# Editing a minibinder against a PLAT domain-containing protein

The target is a PLAT domain-containing protein from Humisphaera borealis.

Target sequence: MSSPIVPTPQDARLLLQDTVTKTATFNSTALDLGAGYAPGGPGRRMTALVAVVSRDTDDGNEAYTFTLQESSDNATFAACGVGTVAVSTGVTVVRGVSTKRYIRLVLTTSGTTPSITYKAWLNPLP

Starting binder sequence: SYYYLFYRLRRLAQRNPQAQMLLEMLQEILELFAKQGGGDEEVIERIMEEFEEVLEEIEEMERS

Backbone model:
């Protein structure tokens, strides 16, 4: 009798974006989850945790919004959740629901001379 | 208190892989702020509040 290998939590935690500084709207490279999740069903909850190390608010009009997007083919993406504004440094939690194989994190910037430094992970909840 | 949040998270992580992932992400994020700076008490408080919300979601799903 053999037991299945239980993946460690680190093995299930997927890096959406390694530490980076962006000054404009940016799409991360997509994570390939290997397969869709129960196609035709309601989907599974997806949670991204975005560590916002710094962001430029010098002009008072800058905004930084993170959105999860899904794709079946890694070419055409659609939002799978409501975008979440990073209102401060710290952690911004971004939620979505998806049945698709590919997930990416989209940063949308606005305002004068935006700049944000962040790192992000996907934690697919049950 | 944040001690209570860590206690809840650590206890759940012993039996719940999603909570173990959350615990490890919290540790990595706190290390990131320690290395990069910007982790003053207000920032840490906001981080813990966000993690508590996610933890509550995991706990709710377990009750279902």
């Amino acid at each position: 009798m053999s037991s299945p290998i239980v993946p460690t939590p680190q093995d299930a935690r997927l890096l959406l974006q390694d530490t980076v500084t962006k000054t404009a709207t940016f799409n991360s490279t997509a994570l390939d989850l290997g397969a869709g999740y129960a196609p035709g069903g309601p989907g599974r909850r997806m949670t991204a945790l975005v560590a916002v190390v710094s962001r430029d608010t010098d002009d008072g009009n800058e905004a930084y919004t993170f959105t999860l997007q899904e794709s079946s083919d890694n070419a055409t993406f659609a939002a799978c959740g409501v975008g979440t504004v990073a209102v401060s440094t710290g952690v911004t939690v971004v939620r979505g629901v998806s049945t698709k194989r590919y997930i990416r994190l989209v940063l949308t910037t606005s305002g004068t001379t935006p700049s944000i430094t962040y790192k992000a992970w996907l934690n697919p909840l049950p | 208190s944040y001690y209570y949040l860590f206690y809840r998270l650590r206890r759940l992580a012993q039996r719940n892989p999603q909570a173990q992932m959350l615990l490890e992400m919290l540790q990595e994020i706190l290390e990131l702020f320690a290395k990069q700076g910007g982790g003053d008490e207000e920032v840490i408080e906001r981080i813990m509040e966000e993690f508590e919300e996610v933890l509550e979601e995991i706990e709710e799903m377990e009750r279902s």

All structures and binding effects described here come from computation, not from measurement.

## Ile29 to Trp

How does the starting design, the first parent, respond when Ile29 in its second helix becomes Trp?

Result: The mutant ranks far lower. Ile29 rests against the target's Ala51, Val91 and Trp121, whereas with Trp the binder cannot be placed reliably. The indole ring probably needs more room than this spot offers.

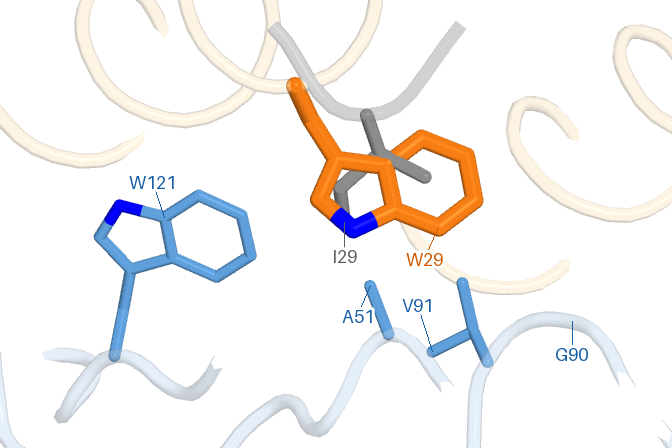
Ile29 to Trp, with the old side chain in gray, the new one in orange, and target residues Ala51, Gly90, Val91 and Trp121 in blue. In every panel, a dashed line is a polar contact in that particular model; the text counts only contacts that most of the models share.

## Ile29 to Thr

What if the same Ile29 becomes Thr?

Result: The calculation favors this edit, and the mutant becomes the parent. Thr only grazes the three target residues that Ile pressed against. Elsewhere, binder Glu28 gains a hydrogen bond to target Trp121, and binder Gln18 gains a backbone hydrogen bond to target Asn123 and contact with Pro126. A smaller side chain may let the helix settle more comfortably.

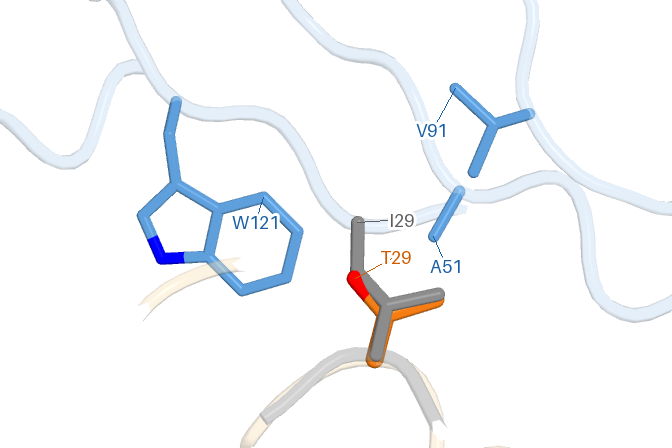
Ile29 to Thr, with target residues Ala51, Val91 and Trp121.

## Phe33 to Leu

What follows from changing Phe33, in the binder's second helix, to Leu?

Result: The predicted effect is strongly negative. Phe33 lies against the target's Val52, Val53 and Gly90, and the mutant has no convincing bound arrangement. Glycine leaves the backbone exposed, and a flat ring may cover that surface better than Leu can.

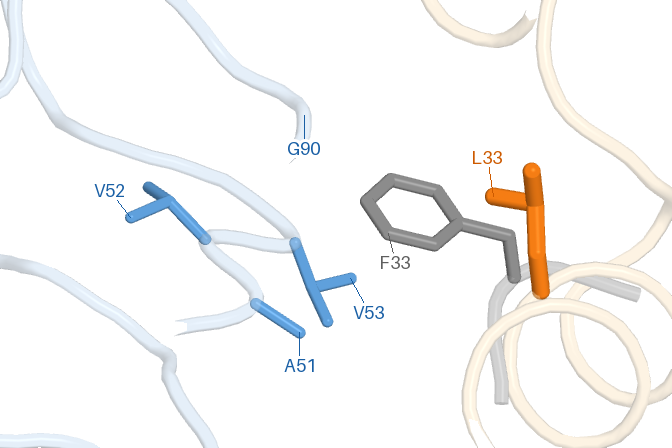
Phe33 to Leu, with the mutant overlaid on the parent's pose beside target residues Ala51, Val52, Val53 and Gly90.

## Gln18 to Ser

How does the binder fare when Gln18, also in the second helix, becomes Ser?

Result: This mutant ranks higher, and Ser18 is carried forward. It keeps the backbone hydrogen bond to target Asn123 and trades packing against Leu125 and Pro126 for a hydrogen bond to the backbone of Pro124. Binder Leu22 also reaches target Leu49, while binder Phe33 loses target Val52. A short hydroxyl side chain seems well suited to the nearby target backbone.

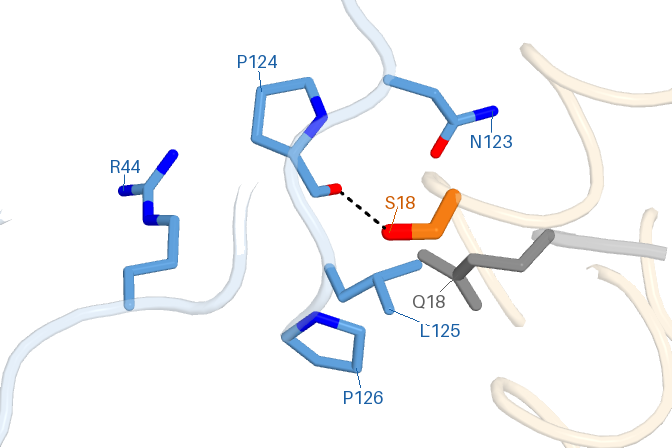
Gln18 to Ser, with target residues Arg44 and Asn123 through Pro126.

## Ser18 to Trp

What happens when the binder's new Ser18 becomes Trp?

Result: The edit is computed to be highly unfavorable. Trp contacts the target's Pro9 and Leu125, but the hydrogen bonds to Asn123 and Pro124 disappear, and binder Leu22 leaves target Leu49. New packing here and elsewhere apparently cannot repay those losses.

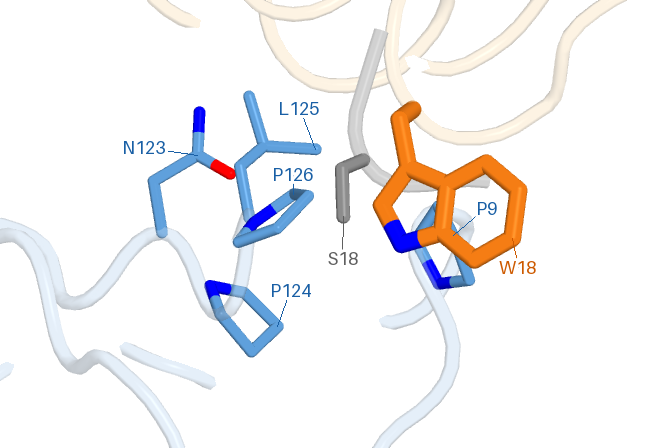
Ser18 to Trp, with target residues Pro9 and Asn123 through Pro126.

## Glu28 to Asp

What is the effect of changing Glu28, in the binder's second helix, to Asp?

Result: The mutant ranks lower. In this parent, Glu28 hydrogen-bonds to target Gln10 and leans on Gln10 and Trp121. Asp keeps the Trp121 contact and forms a salt bridge with target Lys119, but loses Gln10. Since the charge is unchanged, the longer reach of Glu probably matters.

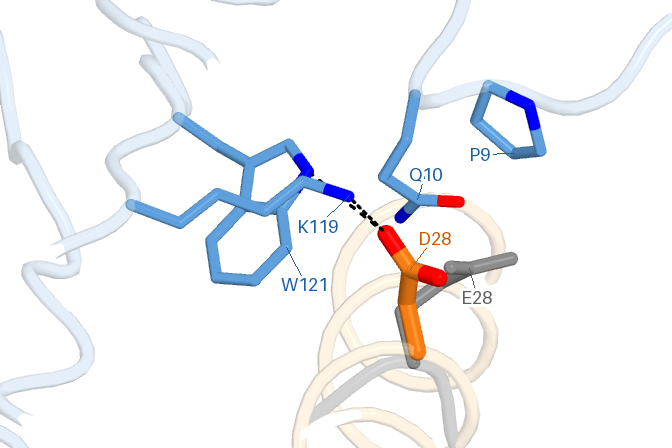
Glu28 to Asp, with target residues Pro9, Gln10, Lys119 and Trp121.

## Glu53 to Leu

Where does the binder rank when Glu53, in its third helix, becomes Leu?

Result: It ranks about level with the parent, so Glu53 stays. The salt bridge to target Arg95 is lost, and Leu makes no lasting contact in its place. That charge pair appears to contribute little.

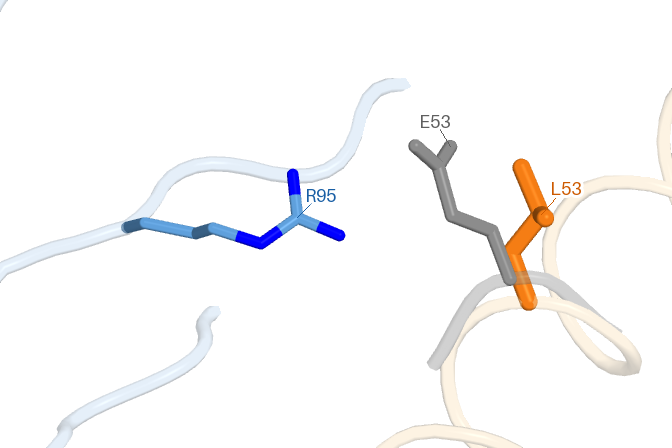
Glu53 to Leu, with target residue Arg95.

## Thr29 to Leu

How does the calculation treat a change of binder Thr29 to Leu?

Result: The edit is strongly disfavored. Thr sits lightly beside the target's Ala51, Val91 and Trp121, while Leu yields no dependable complex. Together with the Ile and Trp outcomes, this suggests a tight site that prefers a small side chain, perhaps one branched at the beta carbon, as Thr and Ile are.

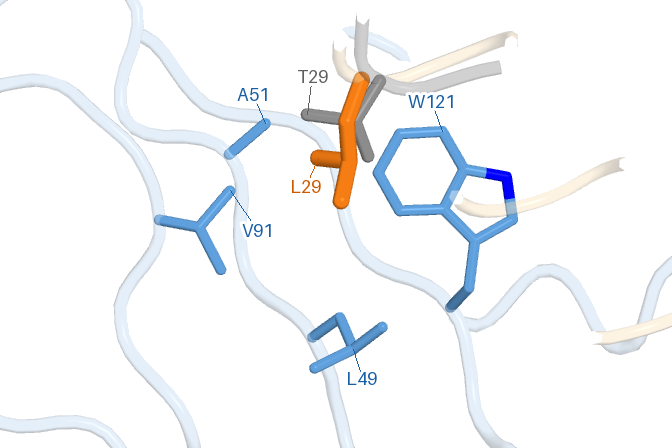
Thr29 to Leu, with target residues Leu49, Ala51, Val91 and Trp121.

## Met61 to Gln

What does changing Met61 to Gln do near the end of the binder's third helix?

Result: The mutant falls far below the parent in rank. Met61 nestles against the target's Arg45, Leu125 and Pro126. Gln still touches Pro126 and hydrogen-bonds to its backbone and to Arg45, but loses Leu125, and binder Leu22 loses target Leu49. Nonpolar packing seems worth more here than hydrogen bonds that must compete with water.

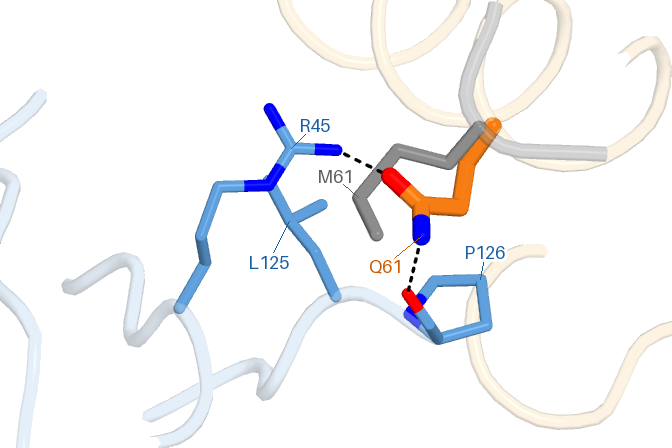
Met61 to Gln, with target residues Arg45, Leu125 and Pro126.

## Glu50 to Tyr

What happens when Glu50, midway along the binder's third helix, becomes Tyr?

Result: The predicted effect is large and negative. Despite its charge, Glu50 lies against the target's Val91 and Val93, presumably through its methylene groups. With Tyr, no trustworthy placement emerges, possibly because the ring is too bulky.

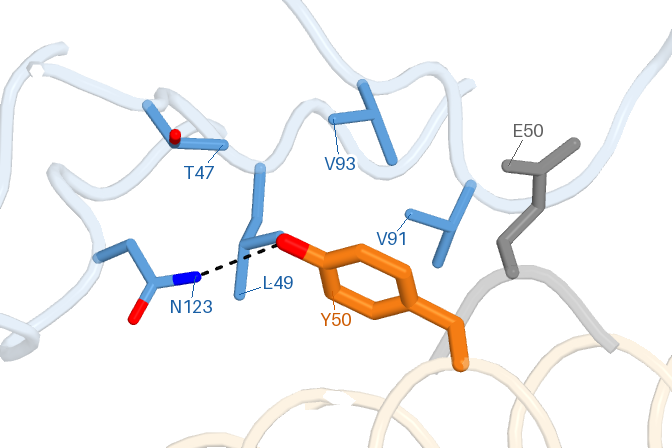
Glu50 to Tyr, with target residues Thr47, Leu49, Val91, Val93 and Asn123.

## Met21 to Arg

How does the ranking respond when Met21, in the binder's second helix, becomes Arg?

Result: The edit is computed to be favorable, and Arg21 joins Ser18 and Thr29 in the parent. Met21 touches only target Leu14, whereas Arg hydrogen-bonds to target Asn123 and the backbone of Pro124. Its long side chain, tipped with hydrogen-bond donors, likely reinforces the attachment that Ser18 makes to the same segment.

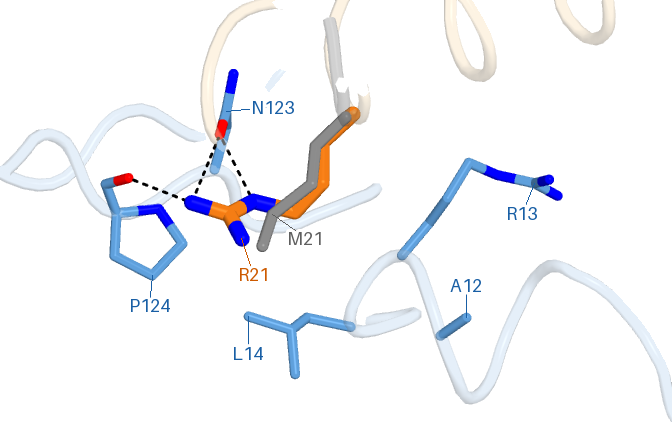
Met21 to Arg, with target residues Ala12, Arg13, Leu14, Asn123 and Pro124.

## Ile47 to Asn

What comes of changing Ile47, in the binder's third helix, to Asn?

Result: The calculation strongly disfavors it. Ile47 covers the target's Gly90 and Val91. Asn keeps the Gly90 contact but replaces packing against Val91 with a hydrogen bond to its backbone. The binder shifts, and although its Arg21 finds new contacts, it loses the hydrogen bonds to target Asn123 and Pro124. Ile47 may be a hydrophobic anchor that keeps the interface aligned.

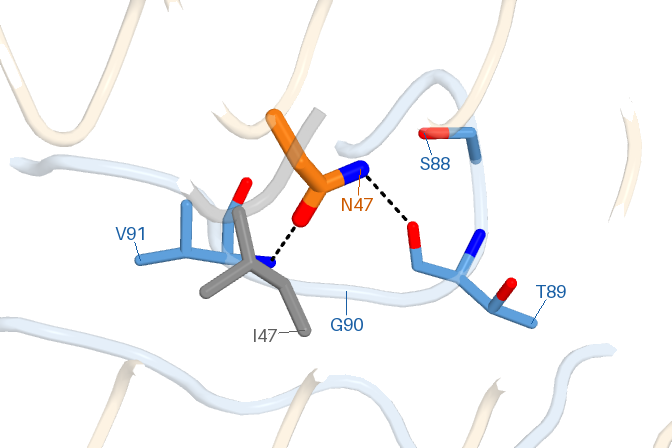
Ile47 to Asn, with target residues Ser88, Thr89, Gly90 and Val91.

## Phe33 to Leu, alongside Ser18 and Arg21

How does Phe33 to Leu fare now that the parent carries Ser18 and Arg21?

Result: Once again the mutant ranks far lower. Phe33 contacts the target's Val53 and Gly90 in this parent, and with Leu the binder's position becomes uncertain. The same outcome in two parents strengthens the inference that the ring matters.

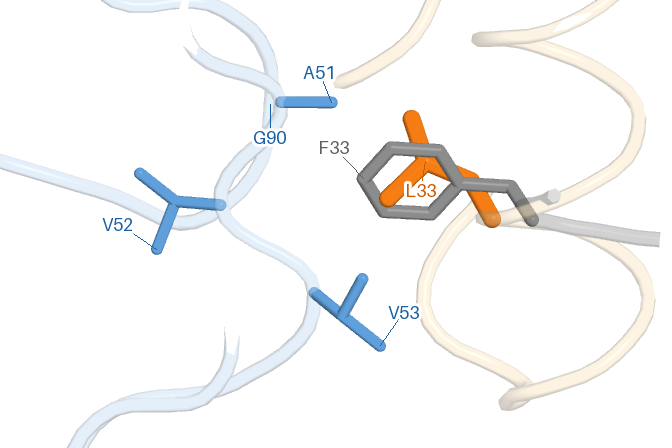
Phe33 to Leu, with target residues Ala51, Val52, Val53 and Gly90.

## Ser18 to Val

What is predicted when binder Ser18 becomes Val?

Result: The predicted effect is negative. Val retains the backbone hydrogen bond to target Asn123 and the Leu125 contact that Ser has in this parent, and it adds Pro126. Lacking a hydroxyl, it loses the hydrogen bond to the Pro124 backbone, which is the likely cost.

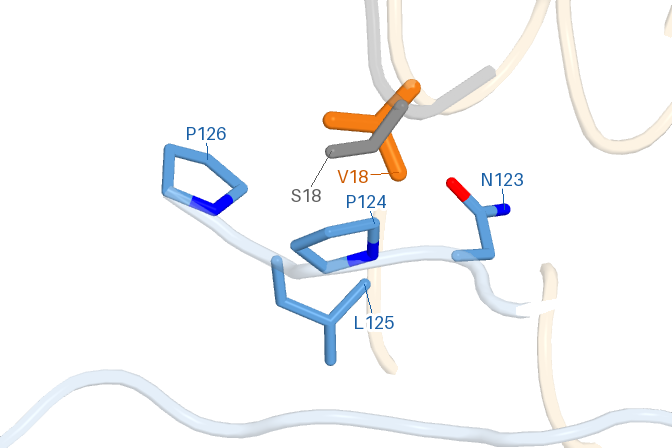
Ser18 to Val, with target residues Asn123 through Pro126.

## Glu50 to Phe

What if binder Glu50 becomes Phe?

Result: This edit is computed to be very unfavorable. The parent's packing against target Val91 and Val93 gives way to a complex that cannot be modelled with confidence. Phe and Tyr fare alike, which points to ring bulk or the lost charge rather than to the Tyr hydroxyl.

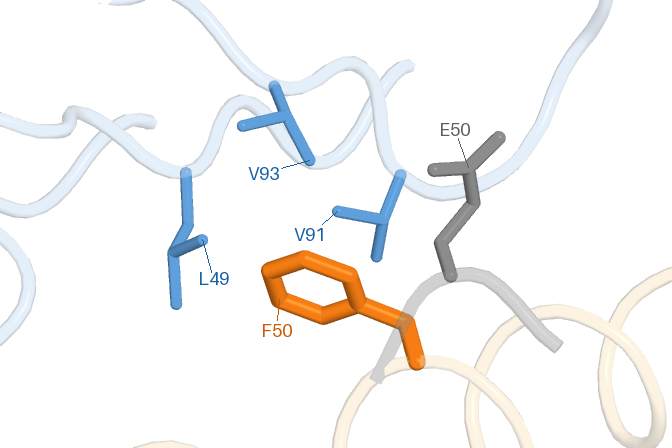
Glu50 to Phe, with target residues Leu49, Val91 and Val93.

## Arg10 to Tyr

What is the outcome when Arg10, in the binder's first helix, becomes Tyr?

Result: The predicted effect is roughly neutral, and the parent keeps Arg10. Neither side chain makes a persistent contact with the target, which probably explains the indifference.

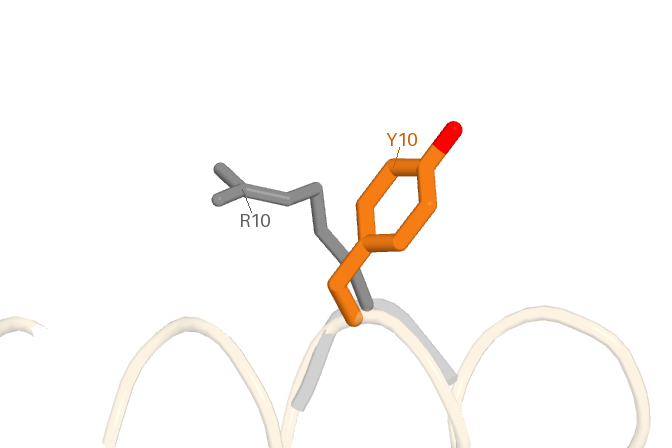
Arg10 to Tyr, with no target residue near enough to be drawn.

## The final design

The best design carries Gln18 to Ser, Met21 to Arg and Ile29 to Thr. It ranks far higher than the starting binder, and its interface is predicted with confidence.

Final binder sequence: SYYYLFYRLRRLAQRNPSAQRLLEMLQETLELFAKQGGGDEEVIERIMEEFEEVLEEIEEMERS

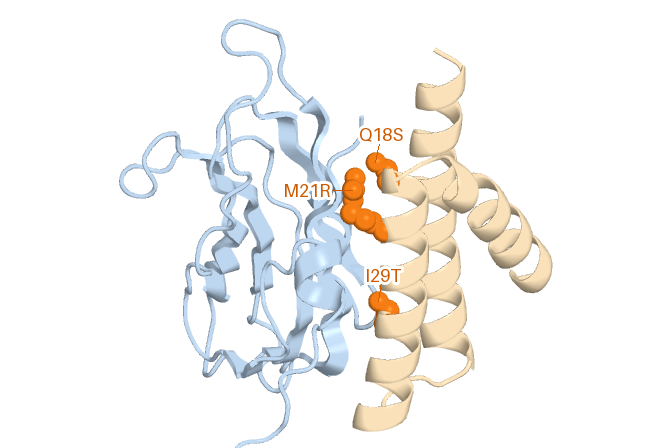
The whole final complex, with the target in pale blue, the binder in pale orange, and side chains that differ from the start as orange spheres.

## What this target wants from a binder

The predictions favor a binder whose second and third helices cover the nonpolar surface of the target's strands. Binder Phe33 supplies an aromatic ring at target Val53 and Gly90, and binder Ile47 a hydrophobic side chain at Gly90 and Val91. The binder's Leu22, Met25, Leu32, Phe51, Val54 and Ile58 add packing, though no mutant tests them.

At the target's C-terminal end, the calculation favors hydrogen bonds to Asn123 and Pro124 from a small Ser at binder position 18 and a long Arg at 21, with a nonpolar Met at 61 against target Leu125. It also prefers a compact Thr at binder position 29 and Glu at 28, which in the final model pairs with target Arg13 and Lys119. Untested polar contacts link binder Arg46 to target Ser88 and Thr89, and binder Glu57 to target Arg45 and Arg95.

In the binder, the predictions argue against Trp or Leu at 29, Tyr or Phe at 50, nonpolar side chains at 18, and shrinking Phe33 or Glu28. They also disfavor exchanging nonpolar packing at 47 or 61 for an amide, even one that makes new hydrogen bonds.